# A nanobody against enoyl-CoA hydratase

The binder covers the edge of a strand near the N-terminus of an enoyl-CoA hydratase from Colwelliaceae, along with neighbouring strands, loops and part of a helix. This surface offers exposed backbone, small hydrophobic patches and charges of both signs.

Target: MSEKLVVGAKASLKKSFSDQDVRKFAEVSEDANPIHLDEAAASESIFKQRVVHGALVSSLFSAILGCDLPGQGTIFLGQTVSFKAPVFLNEEIEASVEVMSIHPKRAIVTFKLLALNPQGKVVIEGEAKVMALKHLI

Starting nanobody: QVQLVESGGGLVRPGGSLRLSCAASGSLSIFNIVGWYRQAPGKQRELVARINSDGITEYADSVKGRFTISRDNAKNAVYLQMNSLKPEDTAVYYCNADTGGYRSFGYWGQGTQVTVSS

Predicted starting complex, target first:
């Protein structure tokens, strides 16, 4: 059965970020800001504890777009994100993308991006544009 | 692919009732979680009620005791009975169906307007 993209289609990914995840991301990204890694330094911050890198949380959207919806073959054209609240270690985040519009000739698809914490509060909102494979249009 | 189409919205006076229906164009049974969300102007889309394949329900605090969700997989339909309606229930109501789990797929409907006029 051929699966074409439709407005309203969505995909989600739930993940929490452990101490190891944050340290691996700091190593690979070169973002070793103590607010992510050092409990003592983070306790002096406005957040009063370590926070997960915003970029690490937002990387979940790349995983969904590239693996799930639209999936393999997708070309990521751009995204905007607004960080609305901190994400703490081991807090389960639900990231989701929703098809908002489809340009049929250009195969450009606009997605709404949303990430929620366990209390249902928005931690990230934004938008992405991708080029999808033509057979999905 | 599945389309979700809401119906049953409209204008009602405070204290009144409405029953929303959501018809799925395909099998609803593949979606573990189905539910209703609502969005008032200038606000984020928020959960109203959801029900999983085992019949376990979850309601927003603001609607507990007033709203009842049900699903009928044989008819590929989801329903929301809304009683004791208040002006703050005014919103576009969206049906949602989701496979659930850590990695999930789903669909949103296009919405039906509910207006509670005081």
């Amino acid at each position: 059965m051929s699966e074409k993209l439709v407005v309203g289609a969505k995909a989600s990914l739930k993940k929490s970020f452990s101490d190891q995840d944050v340290r691996k991301f700091a190593e690979v990204s070169e973002d070793a800001n103590p607010i992510h890694l050092d409990e003592a330094a983070a306790s002096e911050s406005i957040f009063k504890q370590r926070v997960v890198h915003g970029a690490l949380v937002s990387s979940l959207f790349s995983a969904i777009l590239g693996c799930d919806l639209p999936g393999q073959g997708t070309i990521f054209l751009g995204q905007t994100v607004s960080f609305k609240a901190p994400v703490f270690l081991n807090e389960e985040i639900e990231a989701s993308v929703e098809v908002m519009s489809i340009h049929p000739k250009r195969a450009i698809v606009t997605f709404k991006l949303l990430a929620l914490n366990p209390q249902g509060k928005v931690v990230i909102e934004g938008e992405a544009k991708v080029m999808a494979l033509k057979h999905l249009i | 692919q599945v389309q979700l189409v809401e119906s049953g919205g409209g204008l009602v006076r405070p204290g009144g009732s409405l029953r929303l229906s959501c018809a799925a164009s395909g099998s609803l049974s593949i979606f573990n979680i189905v539910g209703w969300y609502r969005q008032a102007p200038g606000k984020q889309r928020e959960l109203v009620a959801r029900i999983n394949s085992d019949g376990i329900t979850e309601y927003a605090d603001s609607v507990k005791g007033r709203f009842t969700i049900s699903r009928d997989n044989a008819k590929n339909a989801v329903y929301l009975q809304m009683n004791s309606l208040k002006p703050e229930d005014t919103a576009v109501y969206y049906c949602n169906a989701d496979t659930g789990g850590y990695r999930s797929f789903g669909y949103w409907g296009q919405g039906t307007q509910v207006t509670v006029s005081s």

Numbering runs sequentially along each chain, without an antibody scheme. All structures and binding effects here are computed, and none is measured in a laboratory.

At the start, the binder's CDR3 loop lies along the target strand like an added strand of a sheet. Binder Y102, S104, G106 and framework W108 form backbone hydrogen bonds with target K14, S12, K10 and G8, respectively. Each variant is compared with its parent, the best design up to that point.

## Y102->F and Y107->W

Binder Y102 packs on target K14, and binder Y107 on target V6 and A9. The variant carrying Y102->F and Y107->W is predicted to be far less able to bind. No reliable pose emerges, although both positions stay aromatic, and the effects of the two mutations cannot be separated.

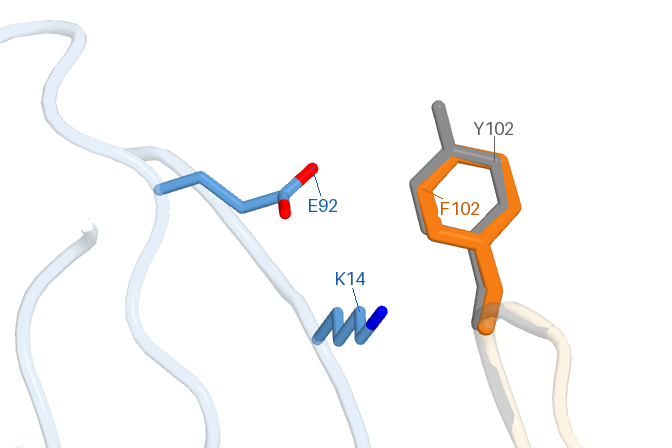
Y102->F near target K14 and E92, with the old side chain gray, the new one orange and target residues blue. Dashes in these pictures mark polar contacts in a single prediction; some don't hold up in repeat predictions, and the text doesn't count them.

## F105->L and G106->S

Binder F105 rests on target A11 and L69, while G106 bonds to the backbone of target K10. The predicted verdict on F105->L with G106->S is much worse binding. The complex cannot be modelled with confidence, and either the lost ring or the added side chain could be responsible.

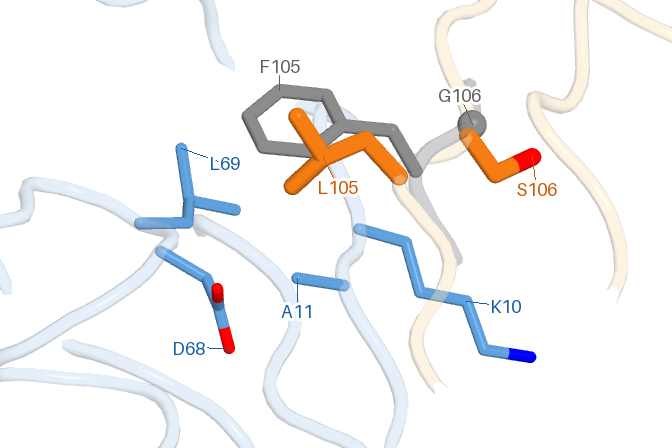
F105->L and G106->S beside target K10, A11, D68 and L69.

## F105->T

F105->T replaces the ring lying on target A11 and L69 with a short, branched side chain. This variant is expected to bind far more weakly than the parent. Its placement is uncertain; threonine is probably too small and polar to cover the patch.

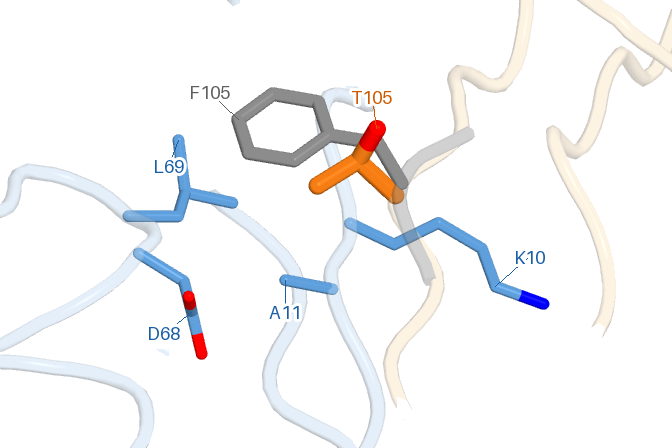
F105->T beside target A11, D68 and L69.

## F105->Q

F105->Q offers target A11 and L69 a flexible amide instead of the ring. Were the binder to take it on, a large loss of binding would be expected. Again no dependable pose appears, suggesting that extra length cannot replace a flat hydrophobic face.

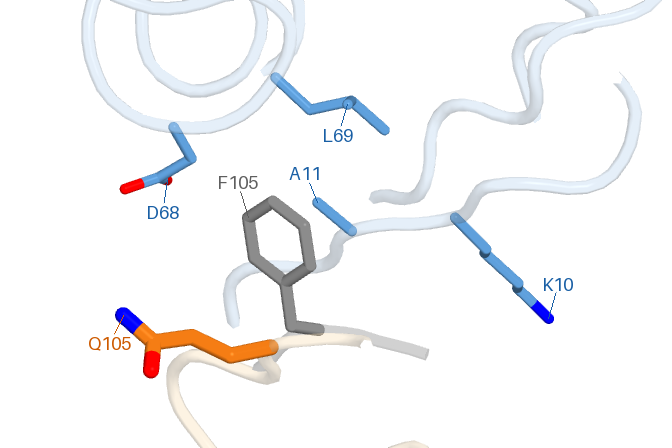
F105->Q beside target A11, D68 and L69.

## Y107->D

Y107->D puts a short acid where the binder's tyrosine covers target V6 and A9. Predicted affinity falls sharply relative to the parent. The binder has no clear position, plausibly because a carboxylate gives up the packing and is costly to shield from water.

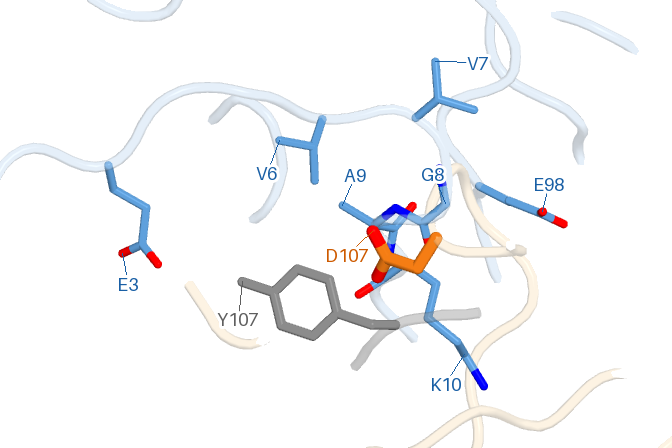
Y107->D laid onto the parent's pose, near target V6, A9 and K10.

## N96->W and R103->K

Binder N96 only grazes target K10, whereas R103 packs on target L13 and D68 and forms a salt bridge with the latter. Together, N96->W and R103->K are predicted to leave the binder much less able to bind. No trustworthy complex results. Tryptophan may crowd the interface, or lysine may imitate arginine poorly despite its matching charge.

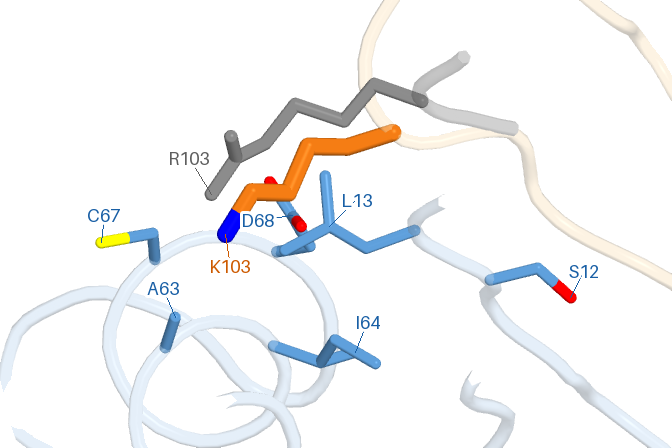
R103->K laid onto the parent's pose, near target L13, C67 and D68.

## F105->L

Alone, F105->L keeps a hydrophobic side chain at the position facing target A11 and L69. The computed verdict is greatly worsened binding, with no convincing pose. Taken with threonine and glutamine, this suggests that the patch needs the size or flatness of the ring as well as its hydrophobicity.

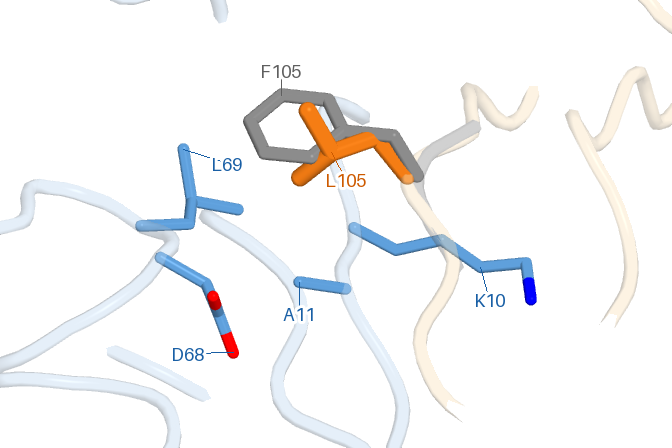
F105->L beside target A11, D68 and L69.

## G106->S and Y107->F

G106->S alters the binder residue bonded to target K10, and Y107->F removes the hydroxyl from the ring on target V6 and A9. The variant is predicted to show much weaker binding than the parent. With no settled pose and two mutations, it says little about the hydroxyl itself.

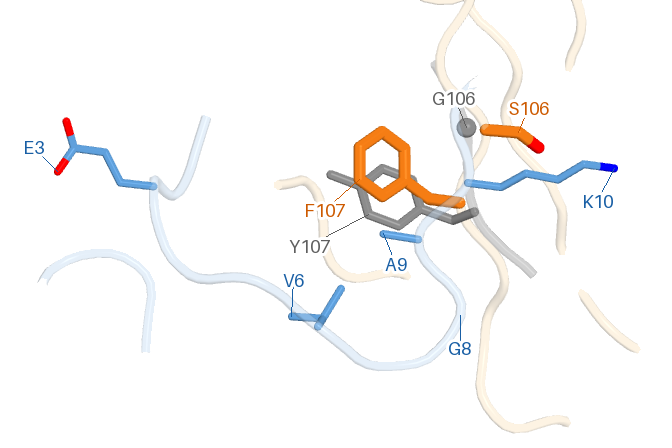
G106->S and Y107->F near target V6, A9 and K10.

## Y102->A and Y107->E

Y102->A trims the ring against target K14, while Y107->E puts an acid in place of the ring on target V6 and A9. Adopting both would bring a large predicted loss of binding. The pose is unresolved. Glutamate may share aspartate's problem at 107, though alanine could also contribute.

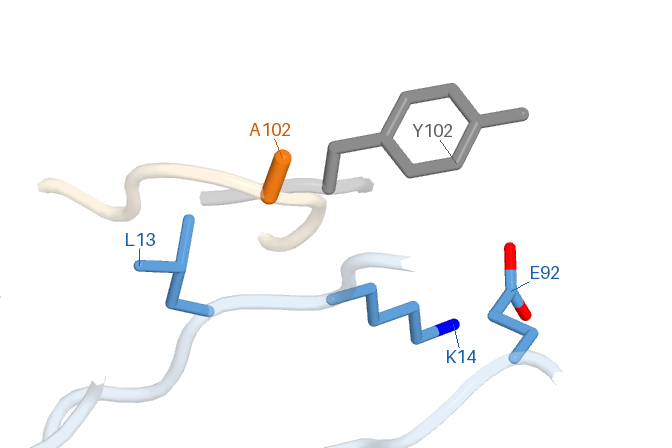
Y102->A near target L13, K14 and E92.

## G106->S

G106->S alone adds a small side chain where the binder's backbone meets target K10. Modelled affinity drops steeply, and no firm pose is found. Glycine may allow a close approach or a backbone shape that serine disfavors. This mutation could by itself account for the two earlier pairs containing it.

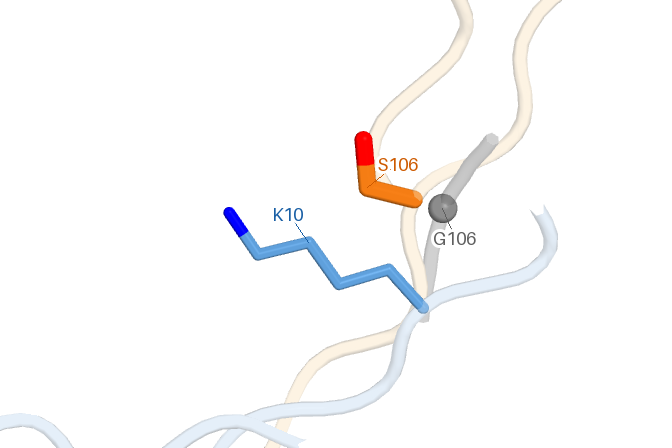
G106->S beside target K10.

## Y107->L

Y107->L exchanges the ring on target V6 and A9 for a branched hydrocarbon. The variant is expected to be less able to bind than the parent. Leucine still touches A9 but loses V6. The penalty is milder than with aspartate, so nonpolar character seems to help, with tyrosine adding reach.

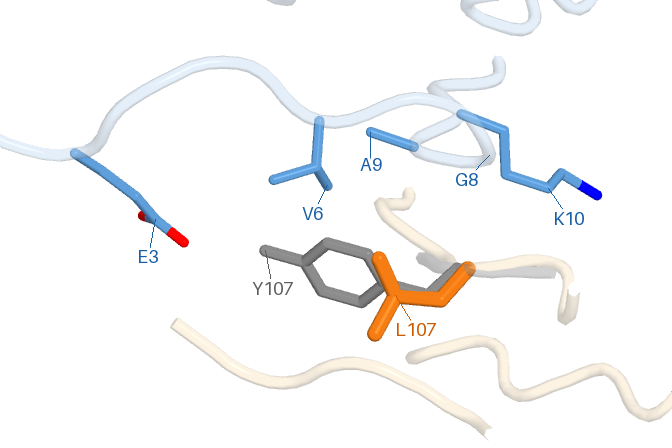
Y107->L near target V6, G8 and A9.

## Y102->N and Y107->D

Y102->N and Y107->D replace the binder's rings on target K14 and on target V6 and A9 with short polar groups. The predicted verdict is far poorer binding, without a credible pose. Since Y107->D does this alone, asparagine's effect remains unknown.

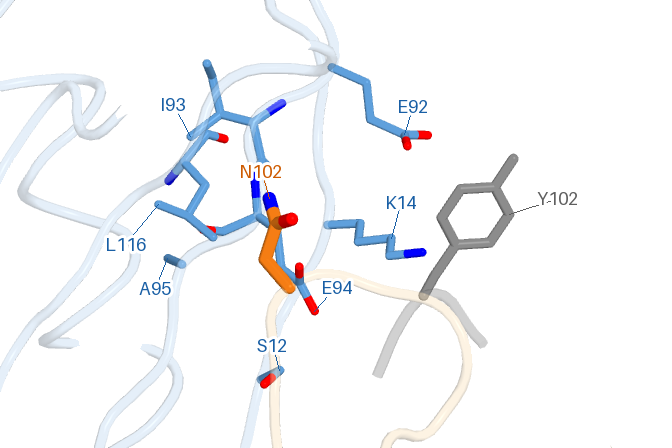
Y102->N laid onto the parent's pose, near target S12, K14 and E92.

## N96->D

Binder N96 makes only glancing contact with target K10, and N96->D adds a negative charge with little change in shape. The variant is predicted to bind more strongly than the parent. D96 forms a salt bridge with K10, which already pairs with binder D98. The gain likely comes from complementing that charge without adding bulk. This variant becomes the parent.

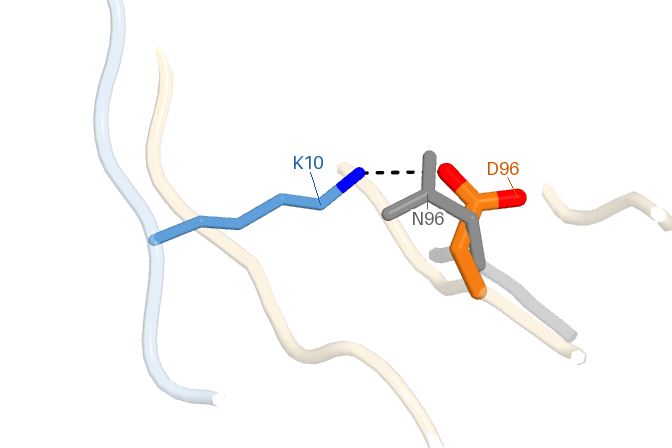
N96->D beside target K10.

## I56->N and Y102->R

Binder I56, in CDR2, has no lasting target contact, while Y102 packs on target K14 and bonds to its backbone. Were the binder to take on I56->N and Y102->R, binding would be expected to improve. R102 keeps both interactions, perhaps because its long stem can substitute for the ring. N56 stays clear of the target, and binder R103 stops packing on target D68 but keeps its salt bridge. These contacts do not explain the gain, and neither mutation can be credited alone. Both join D96 in the new parent.

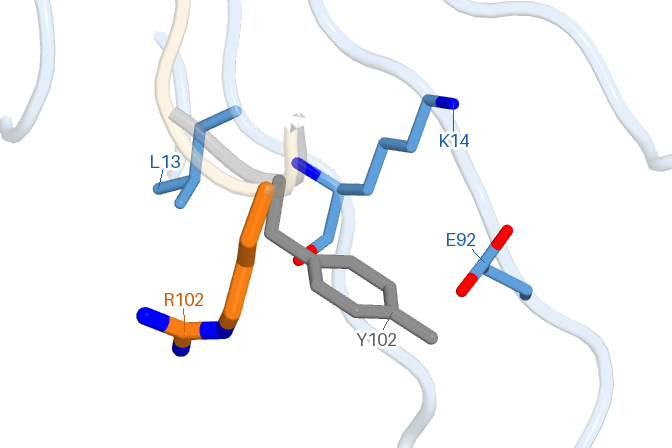
Y102->R near target L13, K14 and E92.

## G106->F and Y107->L

G106->F adds a ring at the backbone contact with target K10, and Y107->L replaces the ring on target V6 and A9. Computed affinity decreases greatly. F106 keeps the hydrogen bond and packs on K10, and binder F105 gains target A9, but L107 misses V6. In the framework, binder Q44 loses its hydrogen bond to target E125, and R45 its salt bridge to target E98. The added bulk may shift the whole nanobody, though leucine probably shares the cost.

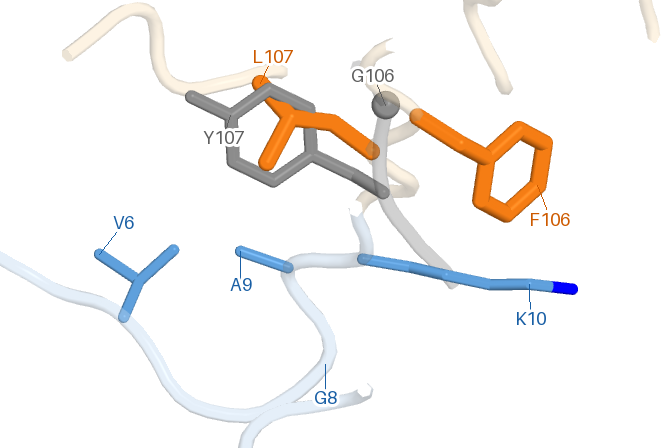
G106->F and Y107->L near target V6, A9 and K10.

## R102->F and Y107->L

Binder R102 lies against target K14, and Y107 against target V6 and A9. With R102->F and Y107->L, the binder is predicted to be far less able to bind. F102 retains the backbone bond but no longer packs on K14, and L107 reaches only A9. Binder F105 picks up target A11 and D68, apparently without compensating. Leucine alone costs less in an earlier parent, hinting that losing arginine also matters.

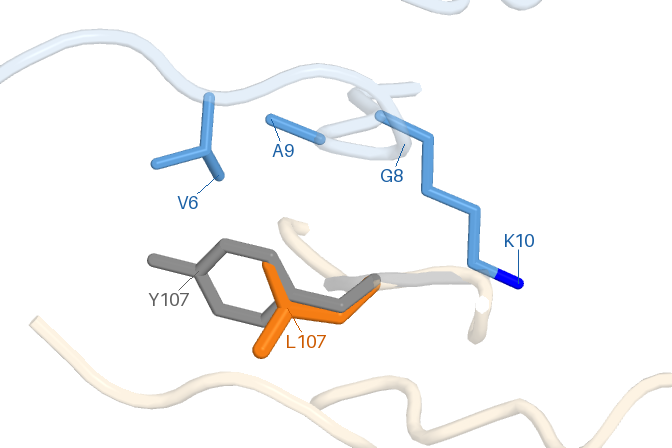
Y107->L near target V6, G8 and A9.

## R103->G

R103->G removes the binder side chain that packs on target L13 and pairs with target D68. The predicted verdict is much worse binding. Glycine merely brushes target S12 and L13, and the salt bridge disappears. Lost charge pairing, lost packing and a looser loop could all contribute.

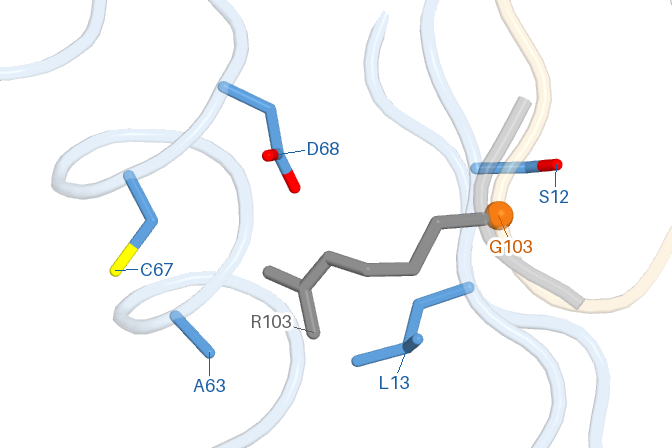
R103->G near target S12, L13 and D68.

## S104->Y and G106->Q

Binder S104 makes both a backbone bond and a further hydrogen bond with target S12, while G106 pairs with target K10. The variant with S104->Y and G106->Q is expected to bind far more weakly than the parent. No reliable pose remains. Larger side chains may disturb the strand pairing, but as serine at 106 is already disruptive, tyrosine's share is unclear.

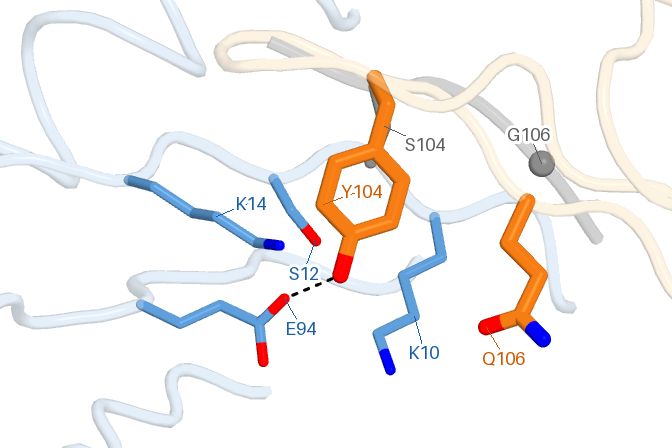
S104->Y and G106->Q near target K10, S12 and K14.

## The resulting design

The best design carries I56->N, N96->D and Y102->R. It has a confidently modelled interface and is predicted to bind far better than the starting nanobody.

Final sequence: QVQLVESGGGLVRPGGSLRLSCAASGSLSIFNIVGWYRQAPGKQRELVARINSDGNTEYADSVKGRFTISRDNAKNAVYLQMNSLKPEDTAVYYCDADTGGRRSFGYWGQGTQVTVSS

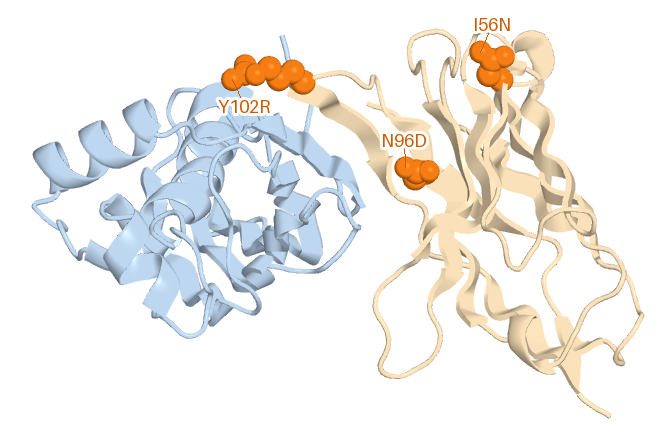
The final complex, with the target pale blue, the binder pale orange and the side chains that differ from the start as orange spheres.

## What this target wants from a binder

The predictions favor a CDR3 that pairs along target G8 to K14, with glycine at binder position 106. They favor phenylalanine at 105 against target L69, and tyrosine at 107 spanning target V6 and A9. Charges should complement the target, with aspartates at binder 96 and 98 for K10 and arginine at 103 for D68. Arginine suits 102, although its benefit is seen only together with N56.

Binder S104 and the framework residues Q44, R45 and W108 also support the modelled interface, but none is tested alone. The changes to avoid are smaller or polar replacements at 105, acids or leucine at 107, a side chain at 106, and removal of the arginine at 103.